Biochemist: The target is an FHA domain-containing protein from Acidobacteriota, possibly just one domain of it: MVYCGFCGGRIAADDLFCAHCGQRQPLIGASEPLRAARATAKLVVAGTTELDSSFVLQKESNLIGRTDPNSNIFPEVDLSNFDLETKVSRKHARIWRKGETFLIEDLGSVNGTVVLGRDNDTVRLAPHQPRVLENGDKLRLGETMLHFLIG

The starting minibinder is: NREIYREIRLIRELVRIAERLAAQPNQDVRLIRRILGIINRLVRRIQQQLQQEDEEDADAGADSPGRRERRRIRRQLRRLIRRYTAIAYRLWMQ

Computed backbone of the complex, before any changes:
Amino acid sequence: MVYCGFCGGRIAADDLFCAHCGQRQPLIGASEPLRAARATAKLVVAGTTELDSSFVLQKESNLIGRTDPNSNIFPEVDLSNFDLETKVSRKHARIWRKGETFLIEDLGSVNGTVVLGRDNDTVRLAPHQPRVLENGDKLRLGETMLHFLIG
Amino acid sequence: NREIYREIRLIRELVRIAERLAAQPNQDVRLIRRILGIINRLVRRIQQQLQQEDEEDADAGADSPGRRERRRIRRQLRRLIRRYTAIAYRLWMQ
């Protein structure tokens, strides 16, 4: 057994994460590449508890928008049920992973993408200009409000 | 005596309730979110019904009595959606 270097809790030597604080543990004796040690991210639609208001970002690149079968558009994050006034574009934005970093890019949406950081720094994204996302960032796509969470 | 008008009145009441709850210093965020979910579902049901009626009324002129009624309903609904969105925005900013 060993102790977590972040919180001091007692953990098993082969634990990937501390059960007490959640911090990823250093590998012991060998590299553990490509294990599920990579951070998981999700988008949560703000202001509702509907069952489908949370979207785990499972792919390396995730399209955010509204589904349109006639144009063969099926976003990984489909906001159709929350976009009551049709303010979200079919291909509105995408979030992708680059190493341990998540980035967002507006794909030329009609009503724009806004990122609000934890310090209330507001940025309206220029189309096709990537920006780094951090845990706890807030997003507004058209009039649909979301939370970006790493956990 | 259409069902849509009863649903609009219910949405209006739910929006009023959510606005009052959101104005309280000691907000019950979980309850507010639950009410917003109900509002969302009712709005979508009305929007689907109006779309179906437009399709059934495809040969009618743009100024037919049925189309005028649906436009009036949509205007009322839009005002309620804006109030709902304002509540969601307040929660989002917190």

Where do they meet?

Structural biologist: The binder's second helix lies along target loops bearing Gly47, Asn81 and Leu84. Its third helix runs from the target's Leu84 and Glu85 to strands carrying Leu116, Lys138 and Met145. All structures and binding outcomes here are computed, with none measured.

Biochemist: Swaps are always in the binder, and each variant is compared with the running best, initially the starting design. What about Gln47→Lys with Arg82→Met?

Structural biologist: Gln47 hydrogen-bonds to the target's Leu84 backbone, and Arg82 forms a salt bridge with its Glu85. The variant ranks lower. Lys47 keeps the hydrogen bond and, like the binder's Arg78, pairs with Glu85, while Met82 has no lasting contact. The replacement bridges apparently don't compensate.

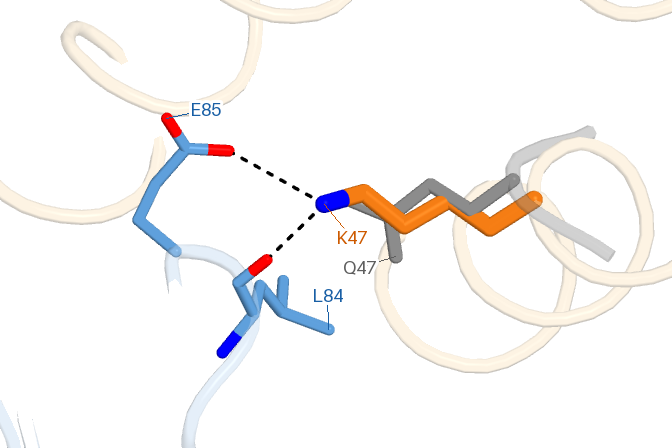
Gln47→Lys near the target's Leu84 and Glu85, with the old side chain gray, the new one orange and target residues blue. Only one of the repeated predictions is pictured each time, with dashes for its possible hydrogen bonds; only those that persist from model to model count as bonds in the text.

Biochemist: How do Arg33→Asn, Arg41→His and Gln47→Met fare?

Structural biologist: Arg33 rests against the target's Gly47, Arg41 has no stable partner, and Gln47 makes that backbone bond. The predicted loss is large. Asn33 touches the target's Gly47 and Thr48, and His41 stays free. Met47 meets target Leu84 without the hydrogen bond, while the binder's Ile81 and Tyr84 leave that leucine and Arg44 loses its bond to target Asn81's backbone. A loosened hold on this loop may be responsible.

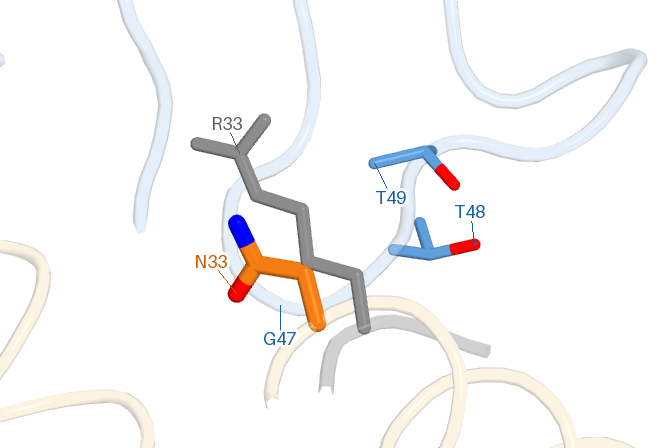
Arg33→Asn beside the target's Gly47, Thr48 and Thr49.

Biochemist: And Val43→Trp with Tyr84→Leu?

Structural biologist: Both original residues lean on the target's Leu84. The variant is far inferior by the score, and its placement is uncertain. Tryptophan may be too bulky there, though either swap could be at fault.

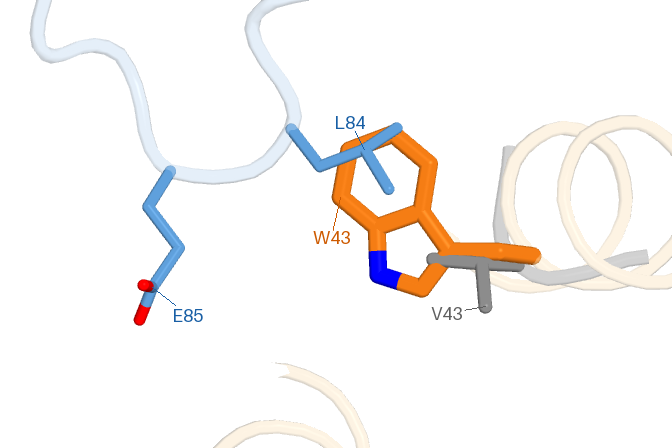
Val43→Trp near the target's Leu84 and Glu85, with the variant overlaid on the earlier pose.

Biochemist: What happens with Arg33→Lys and Leu36→Tyr?

Structural biologist: Arg33 and Leu36 both sit against the target's Gly47. This ranks much lower, with no reliable binding mode. Glycine lets a helix approach closely, and a tyrosine ring might obstruct that.

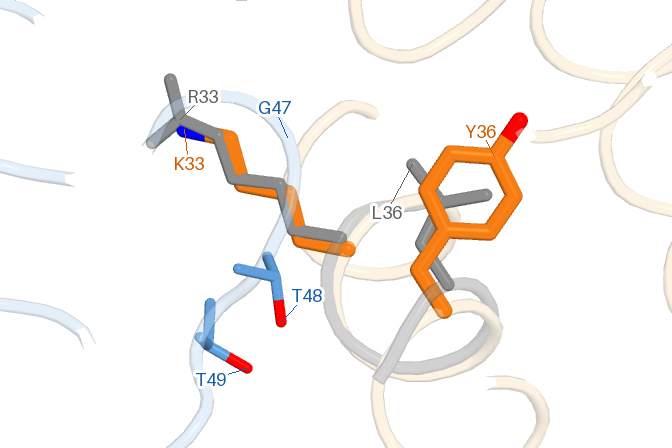
Arg33→Lys and Leu36→Tyr by the target's Gly47, Thr48 and Thr49, superimposed on the earlier pose.

Biochemist: Suppose we take Asn40→Ala and Arg78→Tyr.

Structural biologist: Asn40 hydrogen-bonds to the target's Asn81 backbone, and Arg78 grazes its Glu85. That brings a large predicted loss and no trustworthy pose. Alanine may leave a gap, or the charge at 78 may be missed.

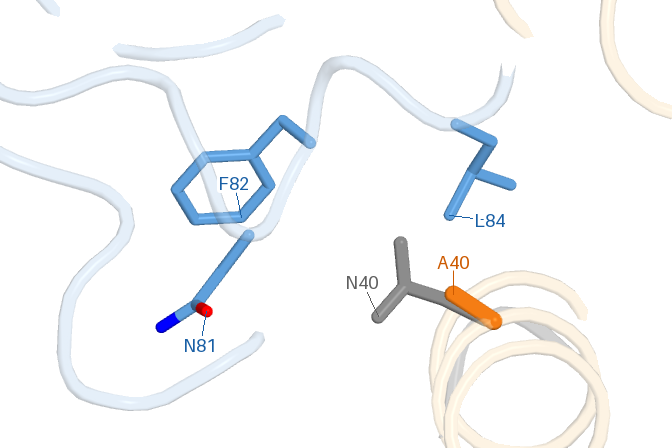
Asn40→Ala near the target's Asn81, Phe82 and Leu84, overlaid on the earlier pose.

Biochemist: How about Arg33→Gln, Gln47→Glu and Leu91→Val?

Structural biologist: Arg33 contacts the target's Gly47, Leu91 just brushes it, and Gln47 bonds to the target's Leu84 backbone. The variant ranks far lower and cannot be placed with confidence. One possibility is repulsion between the new glutamate and target Glu85.

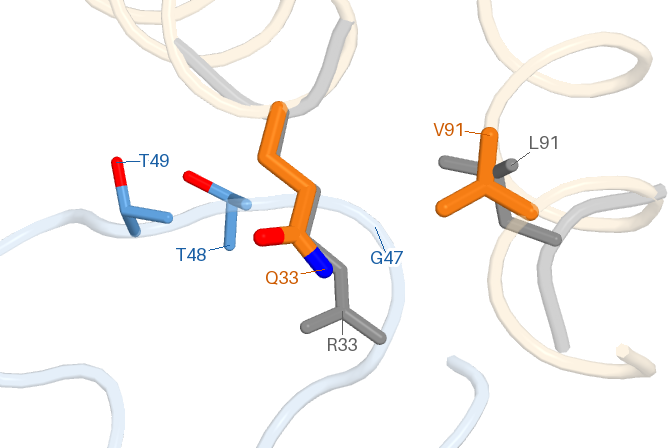
Arg33→Gln and Leu91→Val beside the target's Gly47, Thr48 and Thr49, superimposed on the earlier pose.

Biochemist: What of Arg34→Lys with Arg82→Met?

Structural biologist: Arg34 skims the target's Thr49, while Arg82 pairs with its Glu85. By the score this is greatly inferior, and the pose is unresolved. Removing a positive charge near Glu85 seems the likelier cause, since the other swap is conservative.

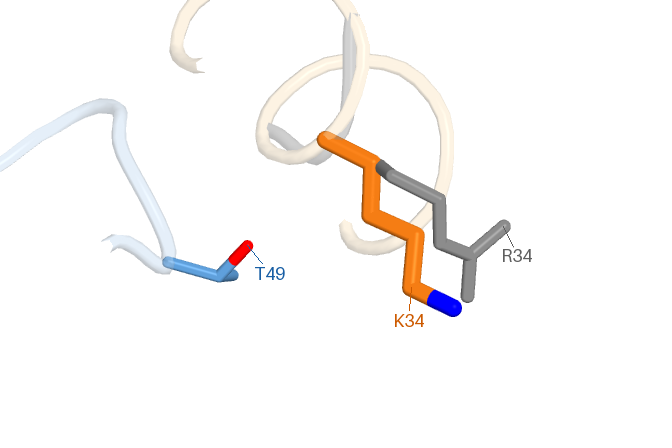
Arg34→Lys near the target's Thr49, overlaid on the earlier pose.

Biochemist: And Arg44→Asp with Arg82→Trp?

Structural biologist: Arg44 hydrogen-bonds to the side chain and backbone of target Asn81 and lies against target Leu84; Arg82 has its Glu85 bridge. The predicted loss is again large, with no dependable pose. Aspartate can neither match arginine's reach nor donate its hydrogen bonds, and tryptophan cannot form a salt bridge, so both may contribute.

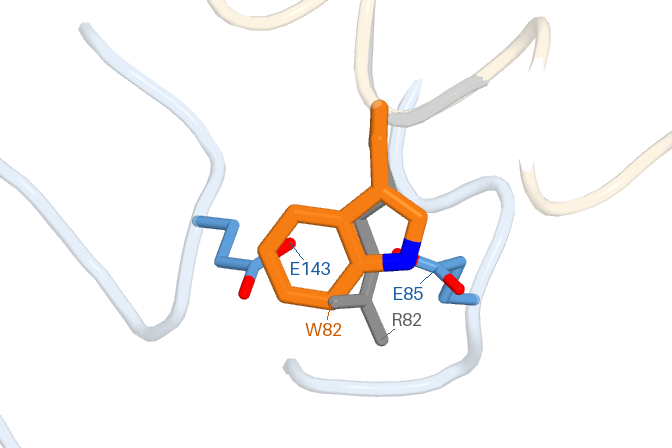
Arg82→Trp by the target's Glu85 and Glu143, superimposed on the earlier pose.

Biochemist: What about Arg44→Met and Arg82→Glu?

Structural biologist: The same arginines are replaced, the partners of target Asn81 and Glu85. The variant ranks far lower, its position on the target unclear. Methionine offers length without arginine's hydrogen bonds, and glutamate would presumably repel Glu85.

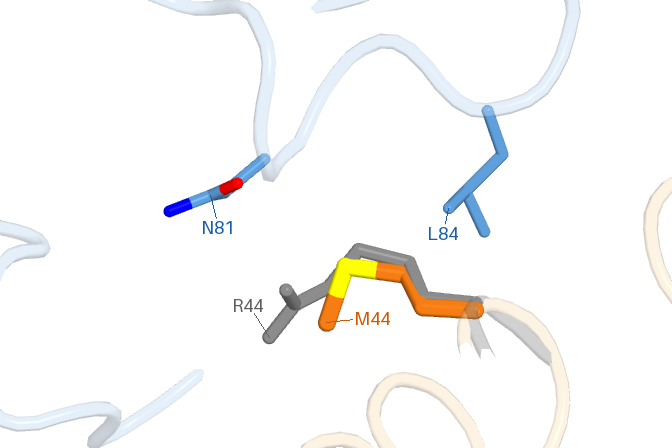
Arg44→Met near the target's Asn81 and Leu84, overlaid on the earlier pose.

Biochemist: How does Arg33→Asn do with Thr85→Arg?

Structural biologist: Arg33 lies against the target's Gly47, and Thr85 only grazes its Glu143 and Met145. This is a predicted gain and becomes the running best, with both swaps carried forward. Asn33 touches the target's Gly47 and Thr48. Arg85 forms salt bridges with the target's Glu85 and Glu143, while the binder's Arg82 lets go of Glu85 and no longer sits near the like-charged target Lys87. Linking the two acids plausibly helps, though that swap isn't isolated.

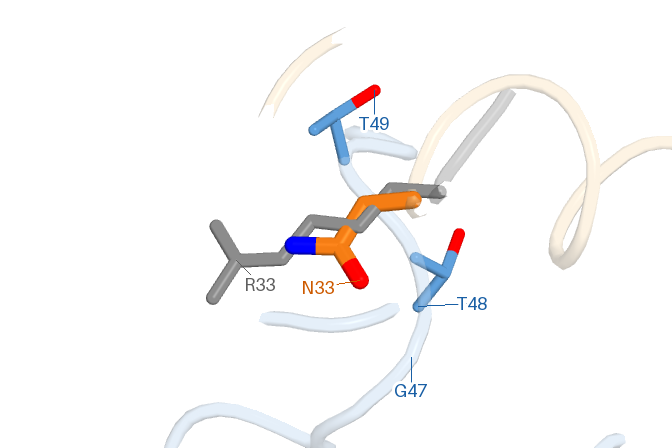
Arg33→Asn next to the target's Gly47, Thr48 and Thr49.

Biochemist: From there, what about Leu36→Gln with Trp92→Tyr?

Structural biologist: Leu36 covers the target's Gly47. Trp92 nestles among the target's Ala46, Lys138, Leu139, Arg140, Met145 and His147, hydrogen-bonding to its Leu146 backbone and, through the main chain, to Lys138. The variant is far inferior by the score and has no credible pose. Tyrosine probably cannot reproduce the indole's fit, and glutamine also makes a nonpolar contact polar.

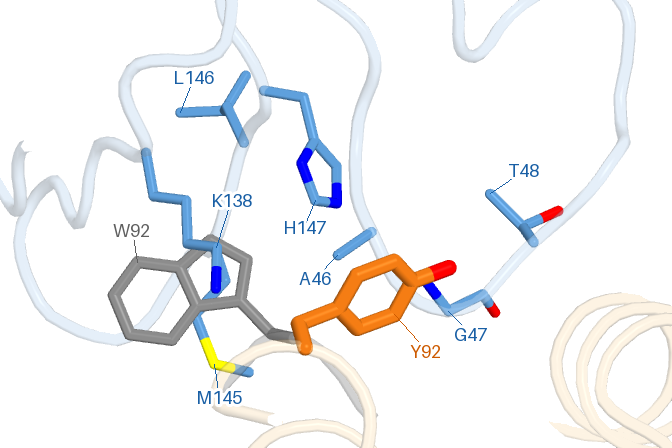
Trp92→Tyr among the target's Ala46, Lys138, Met145, Leu146 and His147, superimposed on the earlier pose.

Biochemist: And Asn40→His with Arg85→Thr?

Structural biologist: Asn40 bonds to the target's Asn81 backbone, and Arg85 links the two target glutamates. The pair ranks lower. His40 keeps the bond and adds contact with the target's Phe82 and Leu84, but Thr85 makes only glancing contact. The binder's Arg82 returns to Glu85, and Asn33 leaves the target. Losing Arg85's bridges is the likeliest explanation.

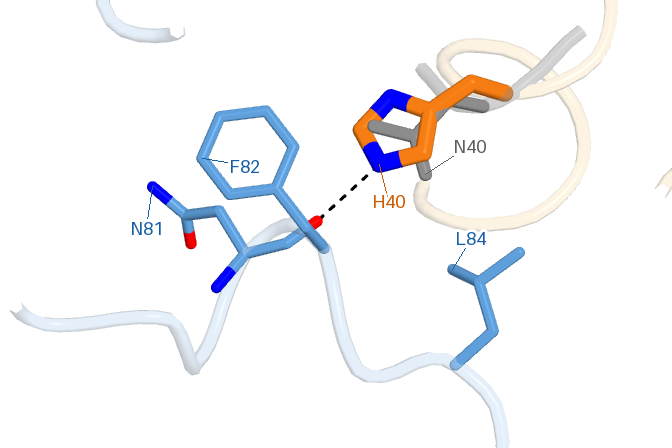
Asn40→His beside the target's Asn81, Phe82 and Leu84.

Biochemist: What do Asn40→Leu and Val43→Ala do?

Structural biologist: Asn40 has that backbone bond, and Val43 touches the target's Leu84. The variant is superior by the score, so both swaps join the running best. Leu40 gives up the bond and settles against the target's Phe82 and Leu84, which suit a nonpolar side chain. Ala43 still touches Leu84, and the binder's Gln47 now rests on it too. The binder's Tyr84 gains a hydrogen bond to target Gly47's backbone, while Asn33 loses contact. Leucine beside a smaller neighbor may let the helices seat more snugly.

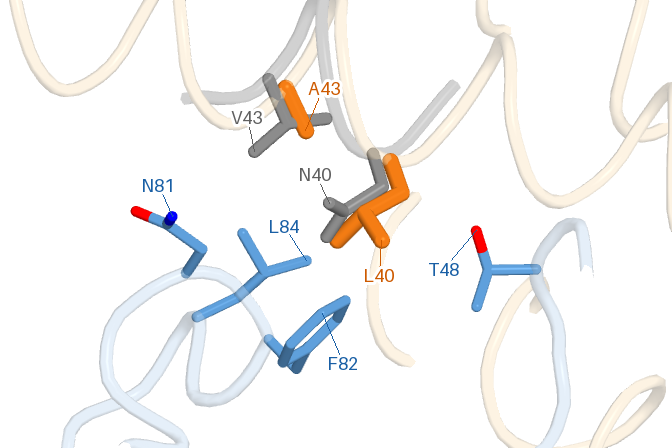
Asn40→Leu and Val43→Ala with the target's Thr48, Asn81, Phe82 and Leu84.

Biochemist: How about Arg44→Leu, Ile81→Trp and Trp92→Tyr?

Structural biologist: Arg44 bonds to the target's Asn81 backbone, Ile81 lies against its Leu84 and Glu85, and Trp92 occupies the site by its Met145. A large predicted loss follows, with no reliable placement. Both ends of the interface change, so blame cannot be assigned.

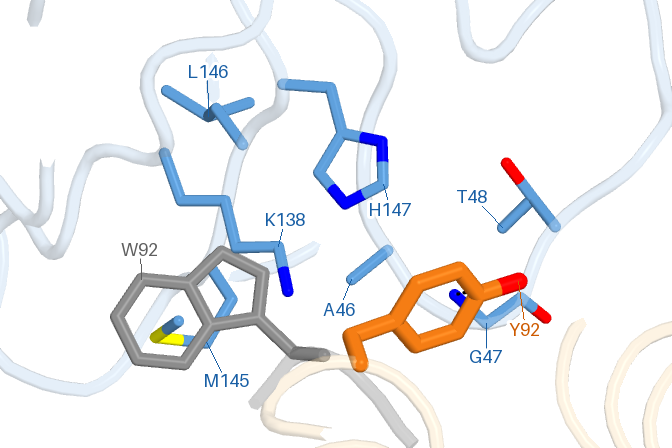
Trp92→Tyr near the target's Ala46, Lys138, Met145, Leu146 and His147.

Biochemist: And Leu36→Val with Arg44→Phe?

Structural biologist: Leu36 meets the target's Gly47, and Arg44 holds its Asn81. This ranks much lower. Val36 still reaches Gly47, joined by the binder's Asn33, and Phe44 spreads over the target's Asn81, Phe82 and Leu84. But the hydrogen bond at 44 is gone, as are binder Tyr84's bond to Gly47 and binder Ile81's contact with target Glu85. Extra nonpolar contact seems a poor substitute for those backbone bonds.

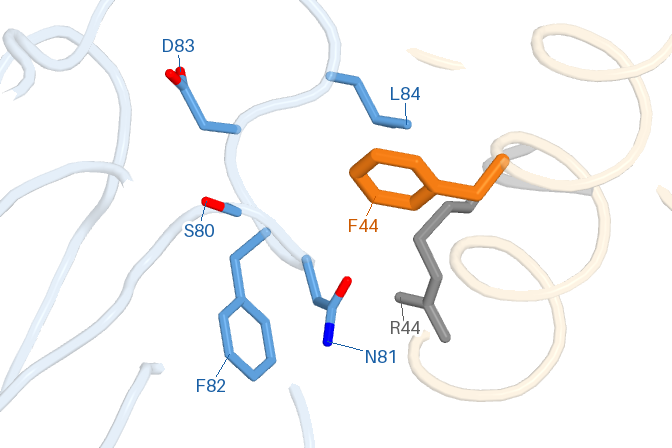
Arg44→Phe against the target loop from Ser80 to Leu84.

Biochemist: What happens with Arg41→Leu and Trp92→Tyr?

Structural biologist: Arg41 merely brushes the target's Thr49, whereas Trp92 is surrounded by target residues. The variant is greatly inferior by the score, with an uncertain pose. Every variant with Tyr92 so far loses heavily, which suggests the tryptophan matters, although it is never changed alone.

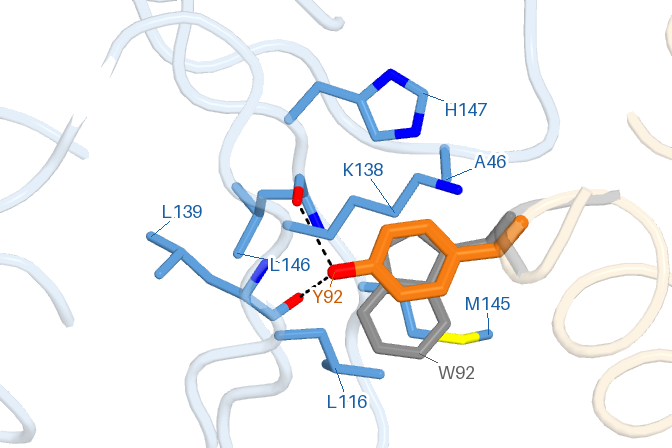
Trp92→Tyr among the target's Ala46, Leu116, Lys138, Leu139, Met145, Leu146 and His147.

Biochemist: What about Arg79→Gln, Tyr84→Arg and Ala88→Val?

Structural biologist: Arg79 has no persistent contact, Tyr84 bonds to the target's Gly47 backbone, and Ala88 lightly touches its Gly47 and Met145. This ranks higher, and all three swaps enter the running best. Gln79 stays free and Arg84 preserves the bond. Val88 fits against the target's Ala46, Gly47 and Met145, and the binder's Arg85 now reaches Met145 too. Valine probably fills space that alanine leaves empty, but the credit belongs to the set.

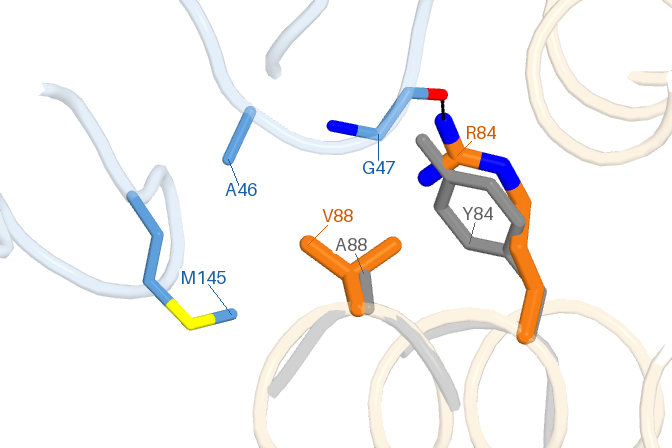
Ala88→Val and Tyr84→Arg by the target's Ala46, Gly47 and Met145, with the old binder overlaid on the new pose.

Biochemist: And Ile81→Val with Arg84→Val?

Structural biologist: Ile81 touches the target's Leu84 and Glu85, and Arg84 bonds to its Gly47 backbone. The result is a predicted loss. Val81 retains only Leu84, and Val84 has no stable partner. The binder's Ala43 also loses target Leu84, and Arg82 loses the Glu85 bridge it has in the running best. The shorter side chains probably lack the reach.

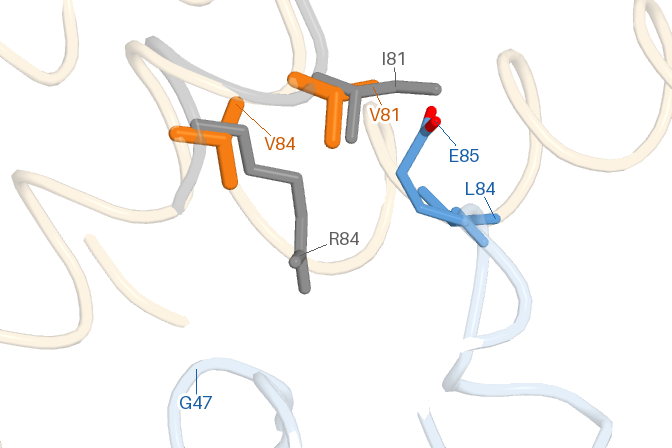
Ile81→Val and Arg84→Val near the target's Gly47, Leu84 and Glu85.

Biochemist: Which design comes out best overall?

Structural biologist: The one carrying Arg33→Asn, Asn40→Leu, Val43→Ala, Arg79→Gln, Tyr84→Arg, Thr85→Arg and Ala88→Val. It ranks far higher than the start, with a confidently predicted interface: NREIYREIRLIRELVRIAERLAAQPNQDVRLINRILGIILRLARRIQQQLQQEDEEDADAGADSPGRRERRRIRRQLRQLIRRRRAIVYRLWMQ

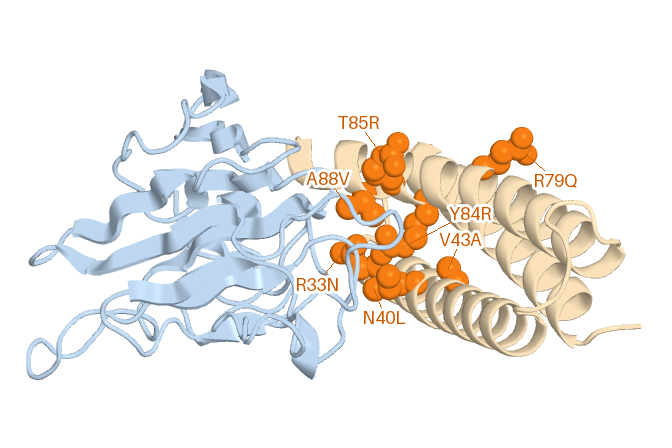
The final complex, with the target pale blue, the binder pale orange and side chains that differ from the start as orange spheres.

Biochemist: So what does this target want from a binder?

Structural biologist: The predictions favor nonpolar contacts framed by hydrogen bonds to the target's backbone, though every swap comes in company, so individual roles are inferred. On the binder, they favor Trp92 by the target's strands, flanked by Tyr89 and Met93, and Val88 against target Ala46, Gly47 and Met145. Leu36 covers that glycine, while Leu40, a small Ala43 and Ile81 gather around target Leu84.

They also favor long hydrogen-bond donors: binder Arg44, Gln47 and Arg84 reach the backbones of target Asn81, Leu84 and Gly47, respectively. Positive charge suits the target's acids, with binder Arg85 between Glu85 and Glu143, Arg82 at Glu85 and Arg41 at Glu50.

On these predictions, avoid tyrosine at binder position 92, bulky rings at 36 or 43, shortening 81 and 84 together, stripping the donor from 44, and removing positive charge or adding acids near the target's Glu85.